# Designing a nanobody against an AdoMet activation domain-containing protein

The target is an AdoMet activation domain-containing protein from Cyanophyceae.

Target sequence: MTQRTPQNLNIRPLAPYEDRLLNALAFFRTQRQPENQAHHCLSMYLRQSEARIMGEVGFYARLVGMEPWEFLELLYQDGDRAEALIQEATGSGVKETFES

Starting nanobody, numbered sequentially along the chain: QVQLQESGGGLVQAGGSLRLSCKASGISVSDLSTTWYRQAPGKERELVALITPNGWTLTVDSVKGRFTISRDNVQNTVYLEMNNLKPEDTAVYYCNAFLKSTKTTYWGQGTQVTVSS

Backbone model:
Amino acid sequence: MTQRTPQNLNIRPLAPYEDRLLNALAFFRTQRQPENQAHHCLSMYLRQSEARIMGEVGFYARLVGMEPWEFLELLYQDGDRAEALIQEATGSGVKETFES
Amino acid sequence: QVQLQESGGGLVQAGGSLRLSCKASGISVSDLSTTWYRQAPGKERELVALITPNGWTLTVDSVKGRFTISRDNVQNTVYLEMNNLKPEDTAVYYCNAFLKSTKTTYWGQGTQVTVSS
Repeated sequence: MTQRTPQNLNIRPLAPYEDRLLNALAFFRTQRQPENQAHHCLSMYLRQSEARIMGEVGFYARLVGMEPWEFLELLYQDGDRAEALIQEATGSGVKETFES
Repeated sequence: QVQLQESGGGLVQAGGSLRLSCKASGISVSDLSTTWYRQAPGKERELVALITPNGWTLTVDSVKGRFTISRDNVQNTVYLEMNNLKPEDTAVYYCNAFLKSTKTTYWGQGTQVTVSS
């Protein structure tokens, strides 16, 4: 298996009013292509949200014994394993090493 | 039935090297996310290194540059190569595997590594 890399997003259509707002925004920003405007809006939101997102990533990273950037990458490469590590660290307090 | 068996531990002088093995049976290691943990006396178990099914690897800062995790699909084994060992690396080392398809975790019984000064 190869490591995960960025791919085009395949998302559902926006609600009708949102679609009209996006089209209008694309017009006013002189990009004119709603797809490019949507990409810009998402990128801006993620950059503006970075501290909040990385705060949460960092909390769980410390809990499982990783640096924040390492846990960020684990979430990207194997989210199910990331979830399992969190559950092991926060679960019912039961260790199942030799009982499972 | 899935089983993990660690081997390769022992007594070594500081600066020495060991290679730990985690041999899987009943499942292919290529389907597993495998982690090495260690637990020293009186301390909590800590994550040391991890390898995902897609081959992404991680080693924690305290062992970065000294330890390397790898996988051999032919031997169905995950390795932890430990170089430049220090007394603080003394611990029981456990391999732990996660199978994504069933979300099941498996543990080995551990192998003792003792690093003398």

All structures and binding effects described here are computed predictions, not experimental observations.

## Around the target's Asp80 and Arg81

Q: In the binder's CDR3, Asn96 hydrogen-bonds to target Arg81, and Lys100 rests against target Asp80. What happens with Asn96→Trp and Lys100→His together?

A: The predicted effect is strongly negative, and the starting design remains the current lead. No reliable binding pose emerges. Tryptophan lacks the amide oxygen that can accept a hydrogen bond from arginine, a plausible cause, though the histidine may contribute.

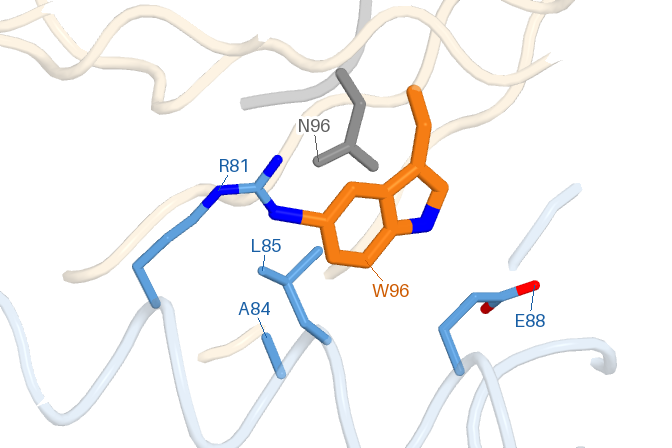
Asn96→Trp near target Arg81, Ala84, Leu85 and Glu88, with the old side chain in gray, the new one in orange and target residues in blue. These views use one predicted model apiece and draw its polar contacts as dashes; the description keeps to bonds found in a majority of the models.

Q: Binder Ser33, in CDR1, lies against target Arg81 and hydrogen-bonds to it. How does Ser33→Glu fare?

A: It ranks far lower, with no dependable pose. Although glutamate complements arginine's charge, it may be too long for a spot that suits serine, and target Asp78 could repel it.

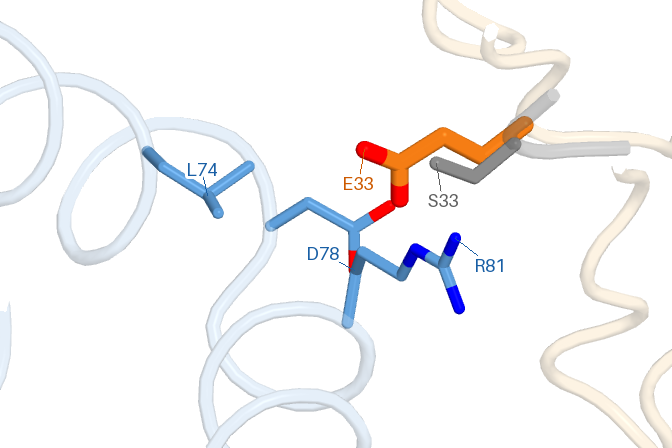
Ser33→Glu with target Leu74, Asp78 and Arg81.

Q: Binder Pro53, in CDR2, grazes target Met1 and Asp78, while Lys100 leans on Asp80. What do Pro53→Thr and Lys100→Ser do?

A: The pair is predicted to be beneficial, and this candidate becomes the current lead. Thr53 only brushes Met1, but Ser100 hydrogen-bonds to Asp80. The binder also gains a salt bridge from Lys103 to Asp80 and packing between framework Leu47 and target Leu85. A shorter residue at 100 may let Lys103 reach the carboxylate, although neither substitution is tested alone.

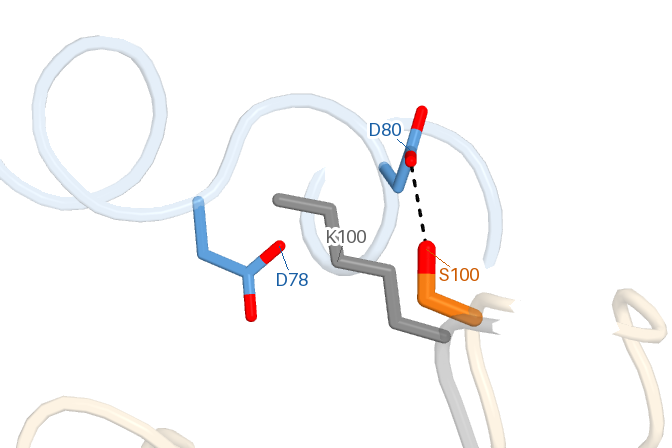
Lys100→Ser with target Asp78 and Asp80.

Q: Binder Thr34 makes only glancing contact with target Arg81, whereas Asn96 hydrogen-bonds to it. What follows from Thr34→Lys with Asn96→Phe?

A: This candidate ranks far below the current lead and cannot be placed confidently on the target. Phenylalanine's side chain cannot replace the hydrogen bond, and lysine adds positive charge near an arginine. Either could be responsible.

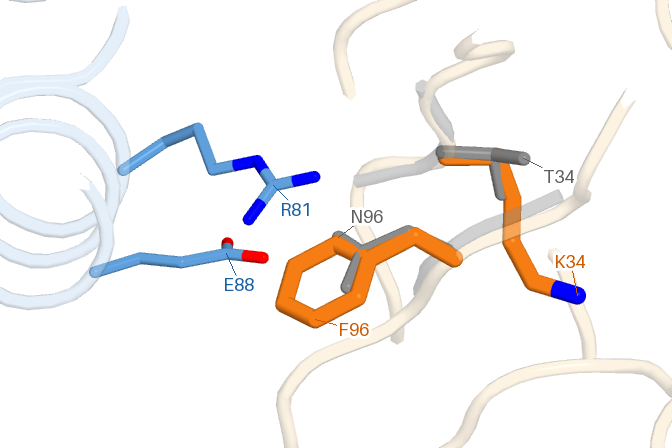
Asn96→Phe and Thr34→Lys overlaid on the earlier design's pose, with target Arg81 and Glu88.

## CDR2 and the target's N-terminal loop

Q: Binder Asn54 packs against target Met1 and Gln3 and hydrogen-bonds to Gln77, while Thr34 skims Arg81. What comes of Thr34→Asn and Asn54→Ser?

A: The predicted effect is negative. Asn34 still only skims Arg81, and Ser54 keeps just faint contact with Met1, Thr2, Gln3 and Gln77. Serine is probably too short to bridge the N-terminal loop and the helix bearing Gln77, though a cost from Asn34 cannot be excluded.

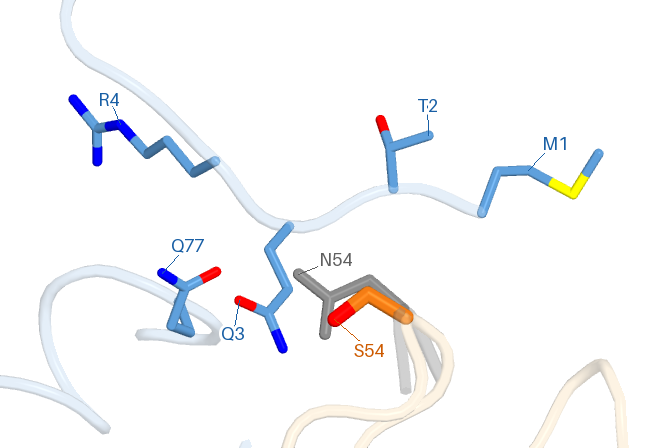
Asn54→Ser with target Met1, Thr2, Gln3, Arg4 and Gln77.

Q: Binder Ser33 and Asn54 hydrogen-bond to target Arg81 and Gln77, respectively. What if Ser33→Thr accompanies Asn54→Ser?

A: The combination is predicted to be strongly deleterious, leaving no credible pose. Since the previous candidate holds a pose with Ser54, suspicion falls on Thr33. It keeps the hydroxyl, but its extra methyl group may crowd Arg81.

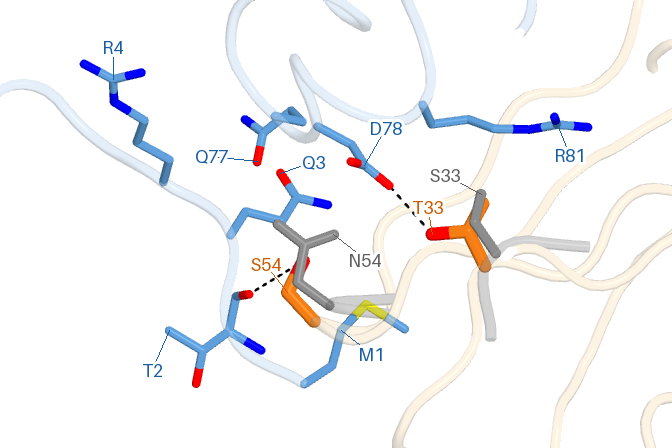
Asn54→Ser and Ser33→Thr with target Met1, Gln3, Gln77, Asp78 and Arg81.

Q: Binder Thr53 has only a light contact with target Met1. What does Thr53→Trp change?

A: It is predicted to be neutral, so Thr53 stays. The tryptophan packs against Met1 and Asp78. New hydrogen bonds join binder Asn54 to the backbone of Gln77 and the backbone of binder Gly55 to Gln3, while Ser33 switches its hydrogen bond from Arg81 to Asp78. These gains and the loss at Arg81 may cancel out.

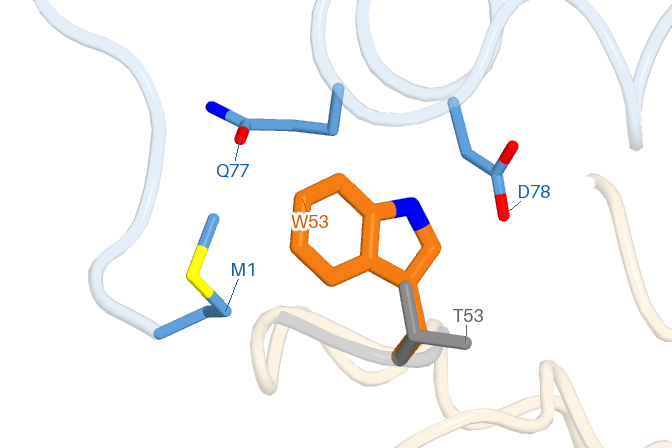
Thr53→Trp with target Met1, Gln77 and Asp78.

Q: Binder Trp56 lies against target Gln3, Glu73, Leu74 and Gln77, close to where Asn54 bonds to Gln77. How do Asn54→Ser and Trp56→Tyr compare with the current lead?

A: They rank lower. Tyr56 reaches the same residues as tryptophan, but Ser54 packs only on Met1, without the Gln77 hydrogen bond. Binder Ser33 also loses its bond to Arg81. The missing bonds are a likely cause, and the smaller ring's share is unknown.

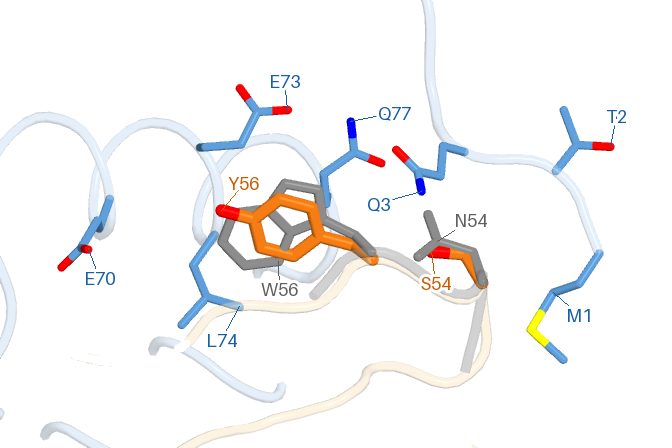
Trp56→Tyr and Asn54→Ser with target Met1, Gln3, Glu73, Leu74 and Gln77.

Q: Binder Gly55 just grazes target Gln3. What is the effect of Gly55→Arg?

A: The ranking is about the same, and glycine is retained. Arginine also only grazes Gln3, so its side chain probably points into solvent, where its charge has little to act on.

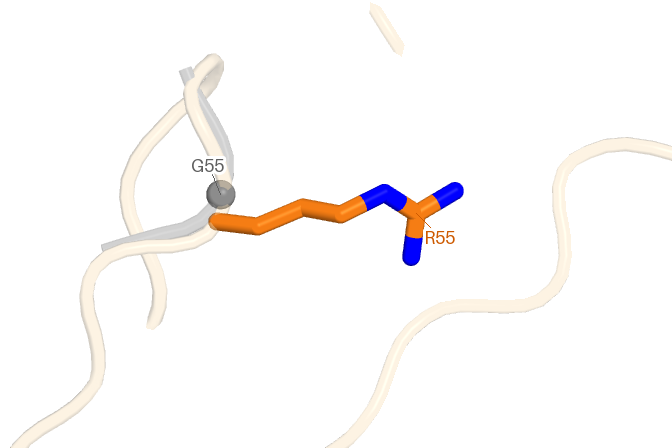
Gly55→Arg, with no target residue close enough to be drawn.

Q: Binder Leu50 packs against target Leu74, which Trp56 covers along with Gln3, Glu73 and Gln77. What happens with Leu50→Phe and Trp56→Phe?

A: The predicted effect is sharply negative, with no trustworthy pose. Both positions remain hydrophobic, but one grows and the other shrinks. The fit around Leu74 may depend on shape as well as greasiness, though the pair does not reveal which change matters.

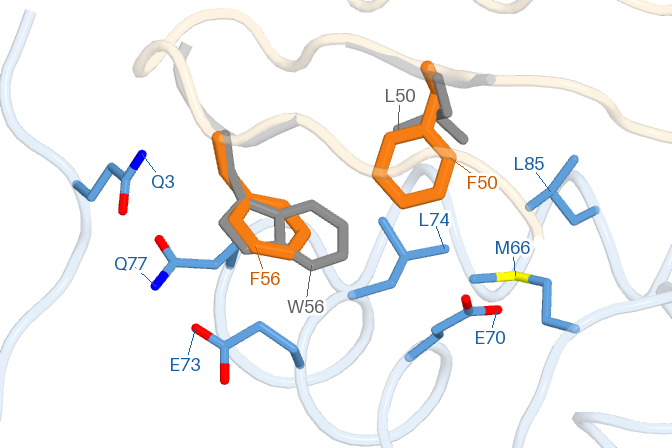
Trp56→Phe and Leu50→Phe with target Gln3, Met66, Glu70, Glu73, Leu74, Gln77 and Leu85.

Q: Binder Asn54 links target Met1 and Gln3 with Gln77. How does Asn54→His fare on its own?

A: It is predicted to be deleterious. Histidine makes only slight contact with Met1, Thr2, Gln3 and Gln77, and the hydrogen bond disappears. Packing gained between binder Asp61 and target Glu67 does not compensate. This single substitution suggests that polarity is not enough, and that asparagine's amide has the reach and geometry the site needs.

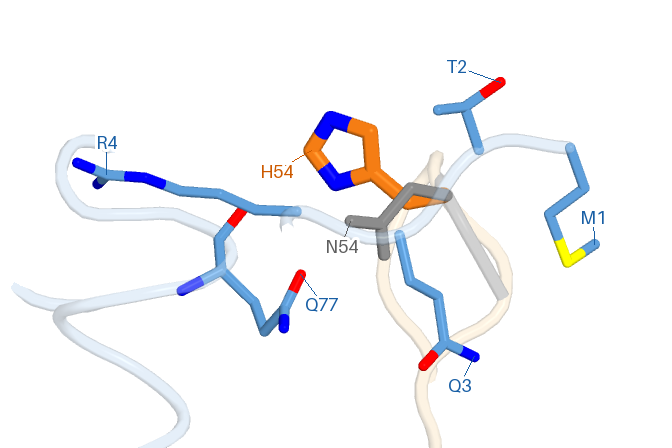
Asn54→His with target Met1, Thr2, Gln3, Arg4 and Gln77.

Q: With binder Leu50 resting on target Leu74 and Asn54 bonded to Gln77, what do Leu50→Ile and Asn54→Phe bring?

A: The candidate falls far down the ranking and has no convincing pose. Like serine and histidine, phenylalanine lacks the amide at 54. Isoleucine branches closer to the backbone than leucine and may disturb the packing too.

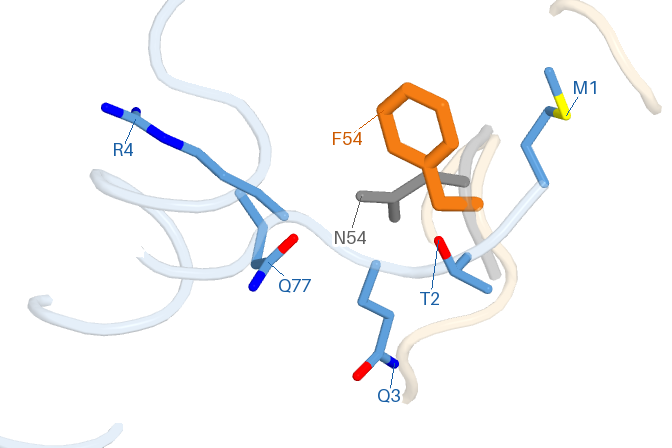
Asn54→Phe with target Met1, Thr2, Gln3, Arg4 and Gln77.

## CDR3 and CDR2 on the target's helices

Q: In the binder's CDR3, Phe98 packs against target Asp80, Arg81 and Ala84, and Lys103 forms a salt bridge with Asp80. What results from Phe98→Gly and Lys103→Ile?

A: A large negative effect is predicted, and no pose is well supported. Glycine removes the packing side chain and may loosen the loop, while isoleucine removes the charge. Either loss could undo the hold on this helix.

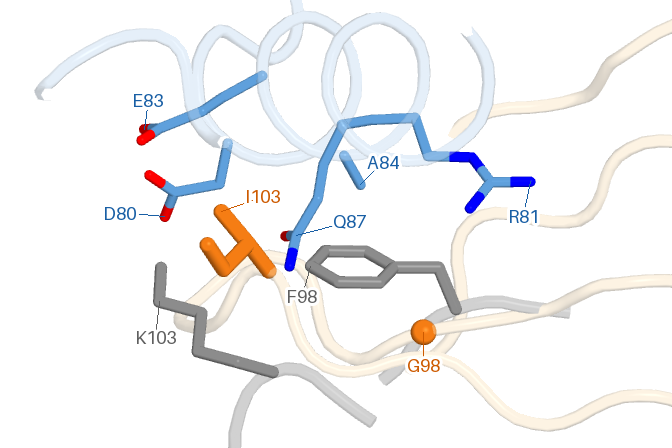
Lys103→Ile and Phe98→Gly with target Asp80, Arg81, Glu83, Ala84 and Gln87.

Q: Binder Leu50 contacts target Leu74, and Thr53 brushes Met1. How do Leu50→Lys and Thr53→Ser perform?

A: They rank much lower, without a reliable pose. Position 53 has accommodated proline, threonine and tryptophan, so lysine is the likelier culprit. It would put a positive charge beside hydrophobic Leu74 and near Arg81.

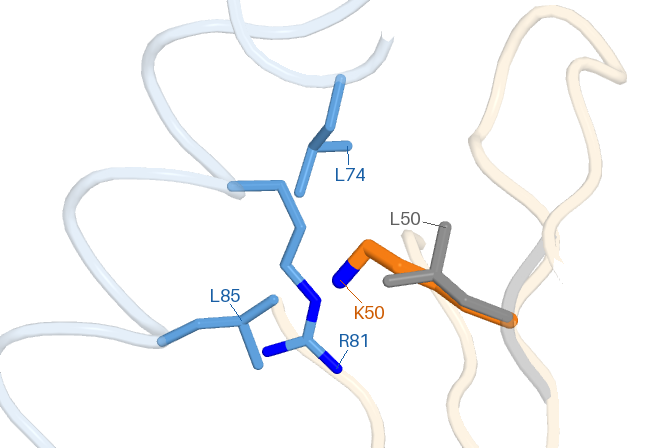
Leu50→Lys overlaid on the earlier design's pose, with target Leu74, Arg81 and Leu85.

Q: Binder Leu50 sits against target Leu74, and Asn96 bonds to Arg81. What about the smaller residues of Leu50→Gly and Asn96→Ser?

A: These are predicted to be highly deleterious, and the binding pose becomes uncertain. Glycine could leave a cavity, and serine may fall short of Arg81. The two effects cannot be separated, but excess bulk is unlikely to be the only hazard at these positions.

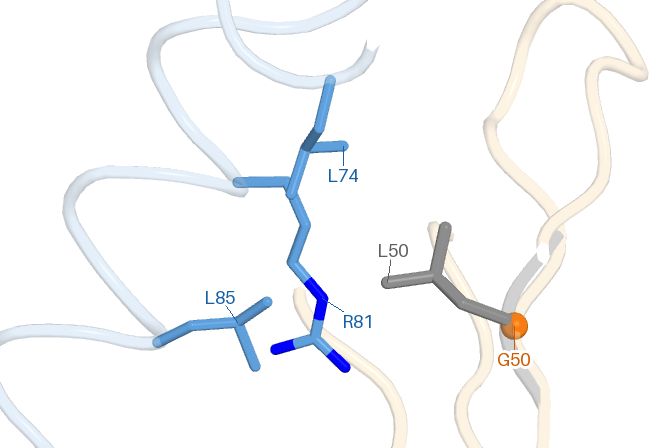
Leu50→Gly overlaid on the earlier design's pose, with target Leu74, Arg81 and Leu85.

Q: Binder Phe98 covers target Asp80, Arg81 and Ala84, while neighboring Leu99 has no consistent target contact. What do Phe98→Leu and Leu99→Arg do?

A: The predicted effect is positive, and both substitutions pass into the current lead. Leu98 packs against the same residues, and Arg99 makes no lasting contact. The backbones of binder Ser33 and Asn96 gain hydrogen bonds to Arg81, and Ser100 packs against Asp80. Packing is lost between Ser33 and Arg81 and between binder Leu47 and target Leu85.

The smaller leucine may let Arg81 settle closer to the binder's backbone, and arginine may suit a position away from the target. Neither can be credited alone.

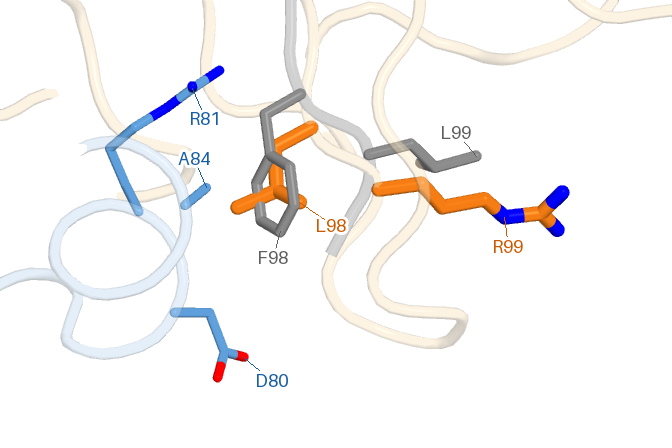
Phe98→Leu and Leu99→Arg with target Asp80, Arg81 and Ala84.

Q: Binder Thr52, in CDR2, packs against target Asp78. What is the effect of Thr52→Leu?

A: The candidate ranks higher and takes over as the current lead. Leu52 keeps the Asp78 contact and also reaches Leu74, Gln77 and Arg81. The longer hydrophobic side chain probably fills space between Leu74 and the carbon-rich stems of those polar residues. Here the predicted gain belongs to one substitution.

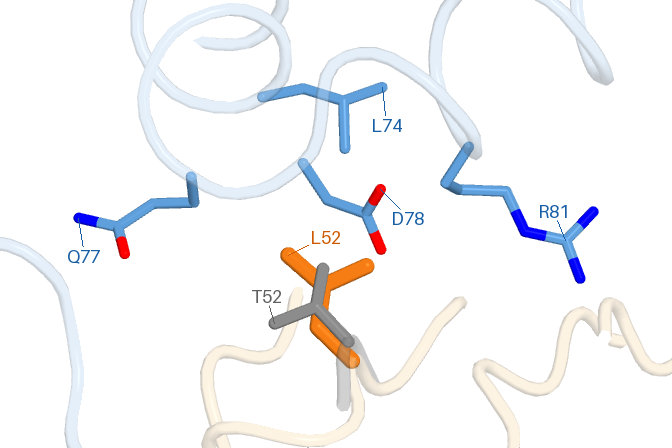
Thr52→Leu with target Leu74, Gln77, Asp78 and Arg81.

Q: Binder Leu58 packs against target Met66 and Glu70, and Asn96 bonds to Arg81 through both side chain and backbone. What follows from Leu58→Pro and Asn96→Arg?

A: The pair ranks far lower and yields no confident placement. Proline may distort the binder's strand, and arginine would face another positive charge while removing the amide, as every replacement tried at 96 does. Either could explain the result.

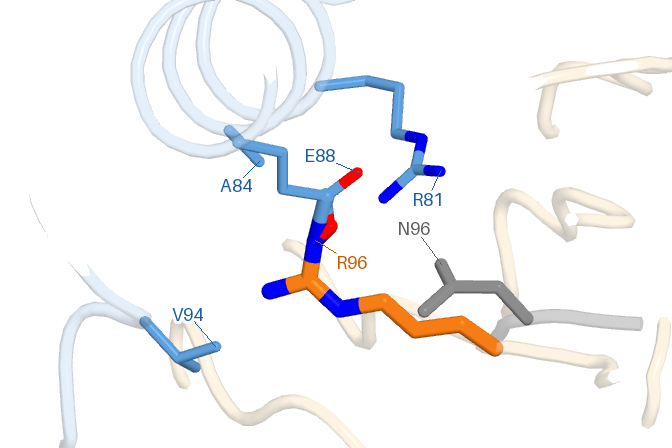
Asn96→Arg with target Arg81, Ala84, Glu88 and Val94.

## The complex and the target's preferences

The best design carries Thr52→Leu, Pro53→Thr, Phe98→Leu, Leu99→Arg and Lys100→Ser. It ranks far above the starting nanobody, and its predicted interface is moderately confident.

Final sequence: QVQLQESGGGLVQAGGSLRLSCKASGISVSDLSTTWYRQAPGKERELVALILTNGWTLTVDSVKGRFTISRDNVQNTVYLEMNNLKPEDTAVYYCNALRSSTKTTYWGQGTQVTVSS

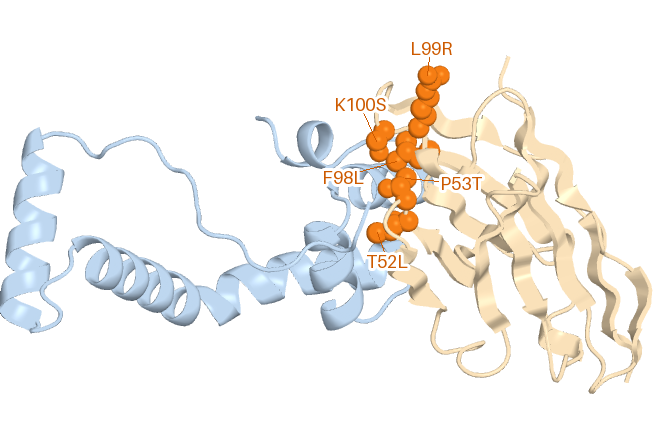
The whole final complex, with the target in pale blue, the binder in pale orange and side chains that differ from the start as orange spheres.

The predictions favor surrounding target Arg81 with compact, uncharged hydrogen-bonding partners: binder Ser33, Thr35 and Asn96. Beside them, binder Leu98 supplies medium-sized hydrophobic packing, while small Ser100 and positive Lys103 meet target Asp80.

Around target Leu74, they favor leucine at binder position 52 and keeping Trp56. Binder Asn54 provides the amide that bonds to Gln77 while packing against the N-terminal loop. Leu50 also looks worth keeping, although it is not among the final design's main contacts.

At the edges, binder Leu58 covers target Met66 and Glu70, and framework Lys64 and Arg45 form salt bridges with target Glu70 and Glu88, respectively. Binder Asp61 remains near the like charges of target Glu67 and Glu70, an untested liability. Binder positions 53 and 55 accept large residues with no predicted benefit.

The predictions argue against enlarging Ser33 or replacing Asn54. They also discourage changing Leu50 or Asn96, or stripping away Leu98's packing and Lys103's charge, though that evidence comes only from paired substitutions.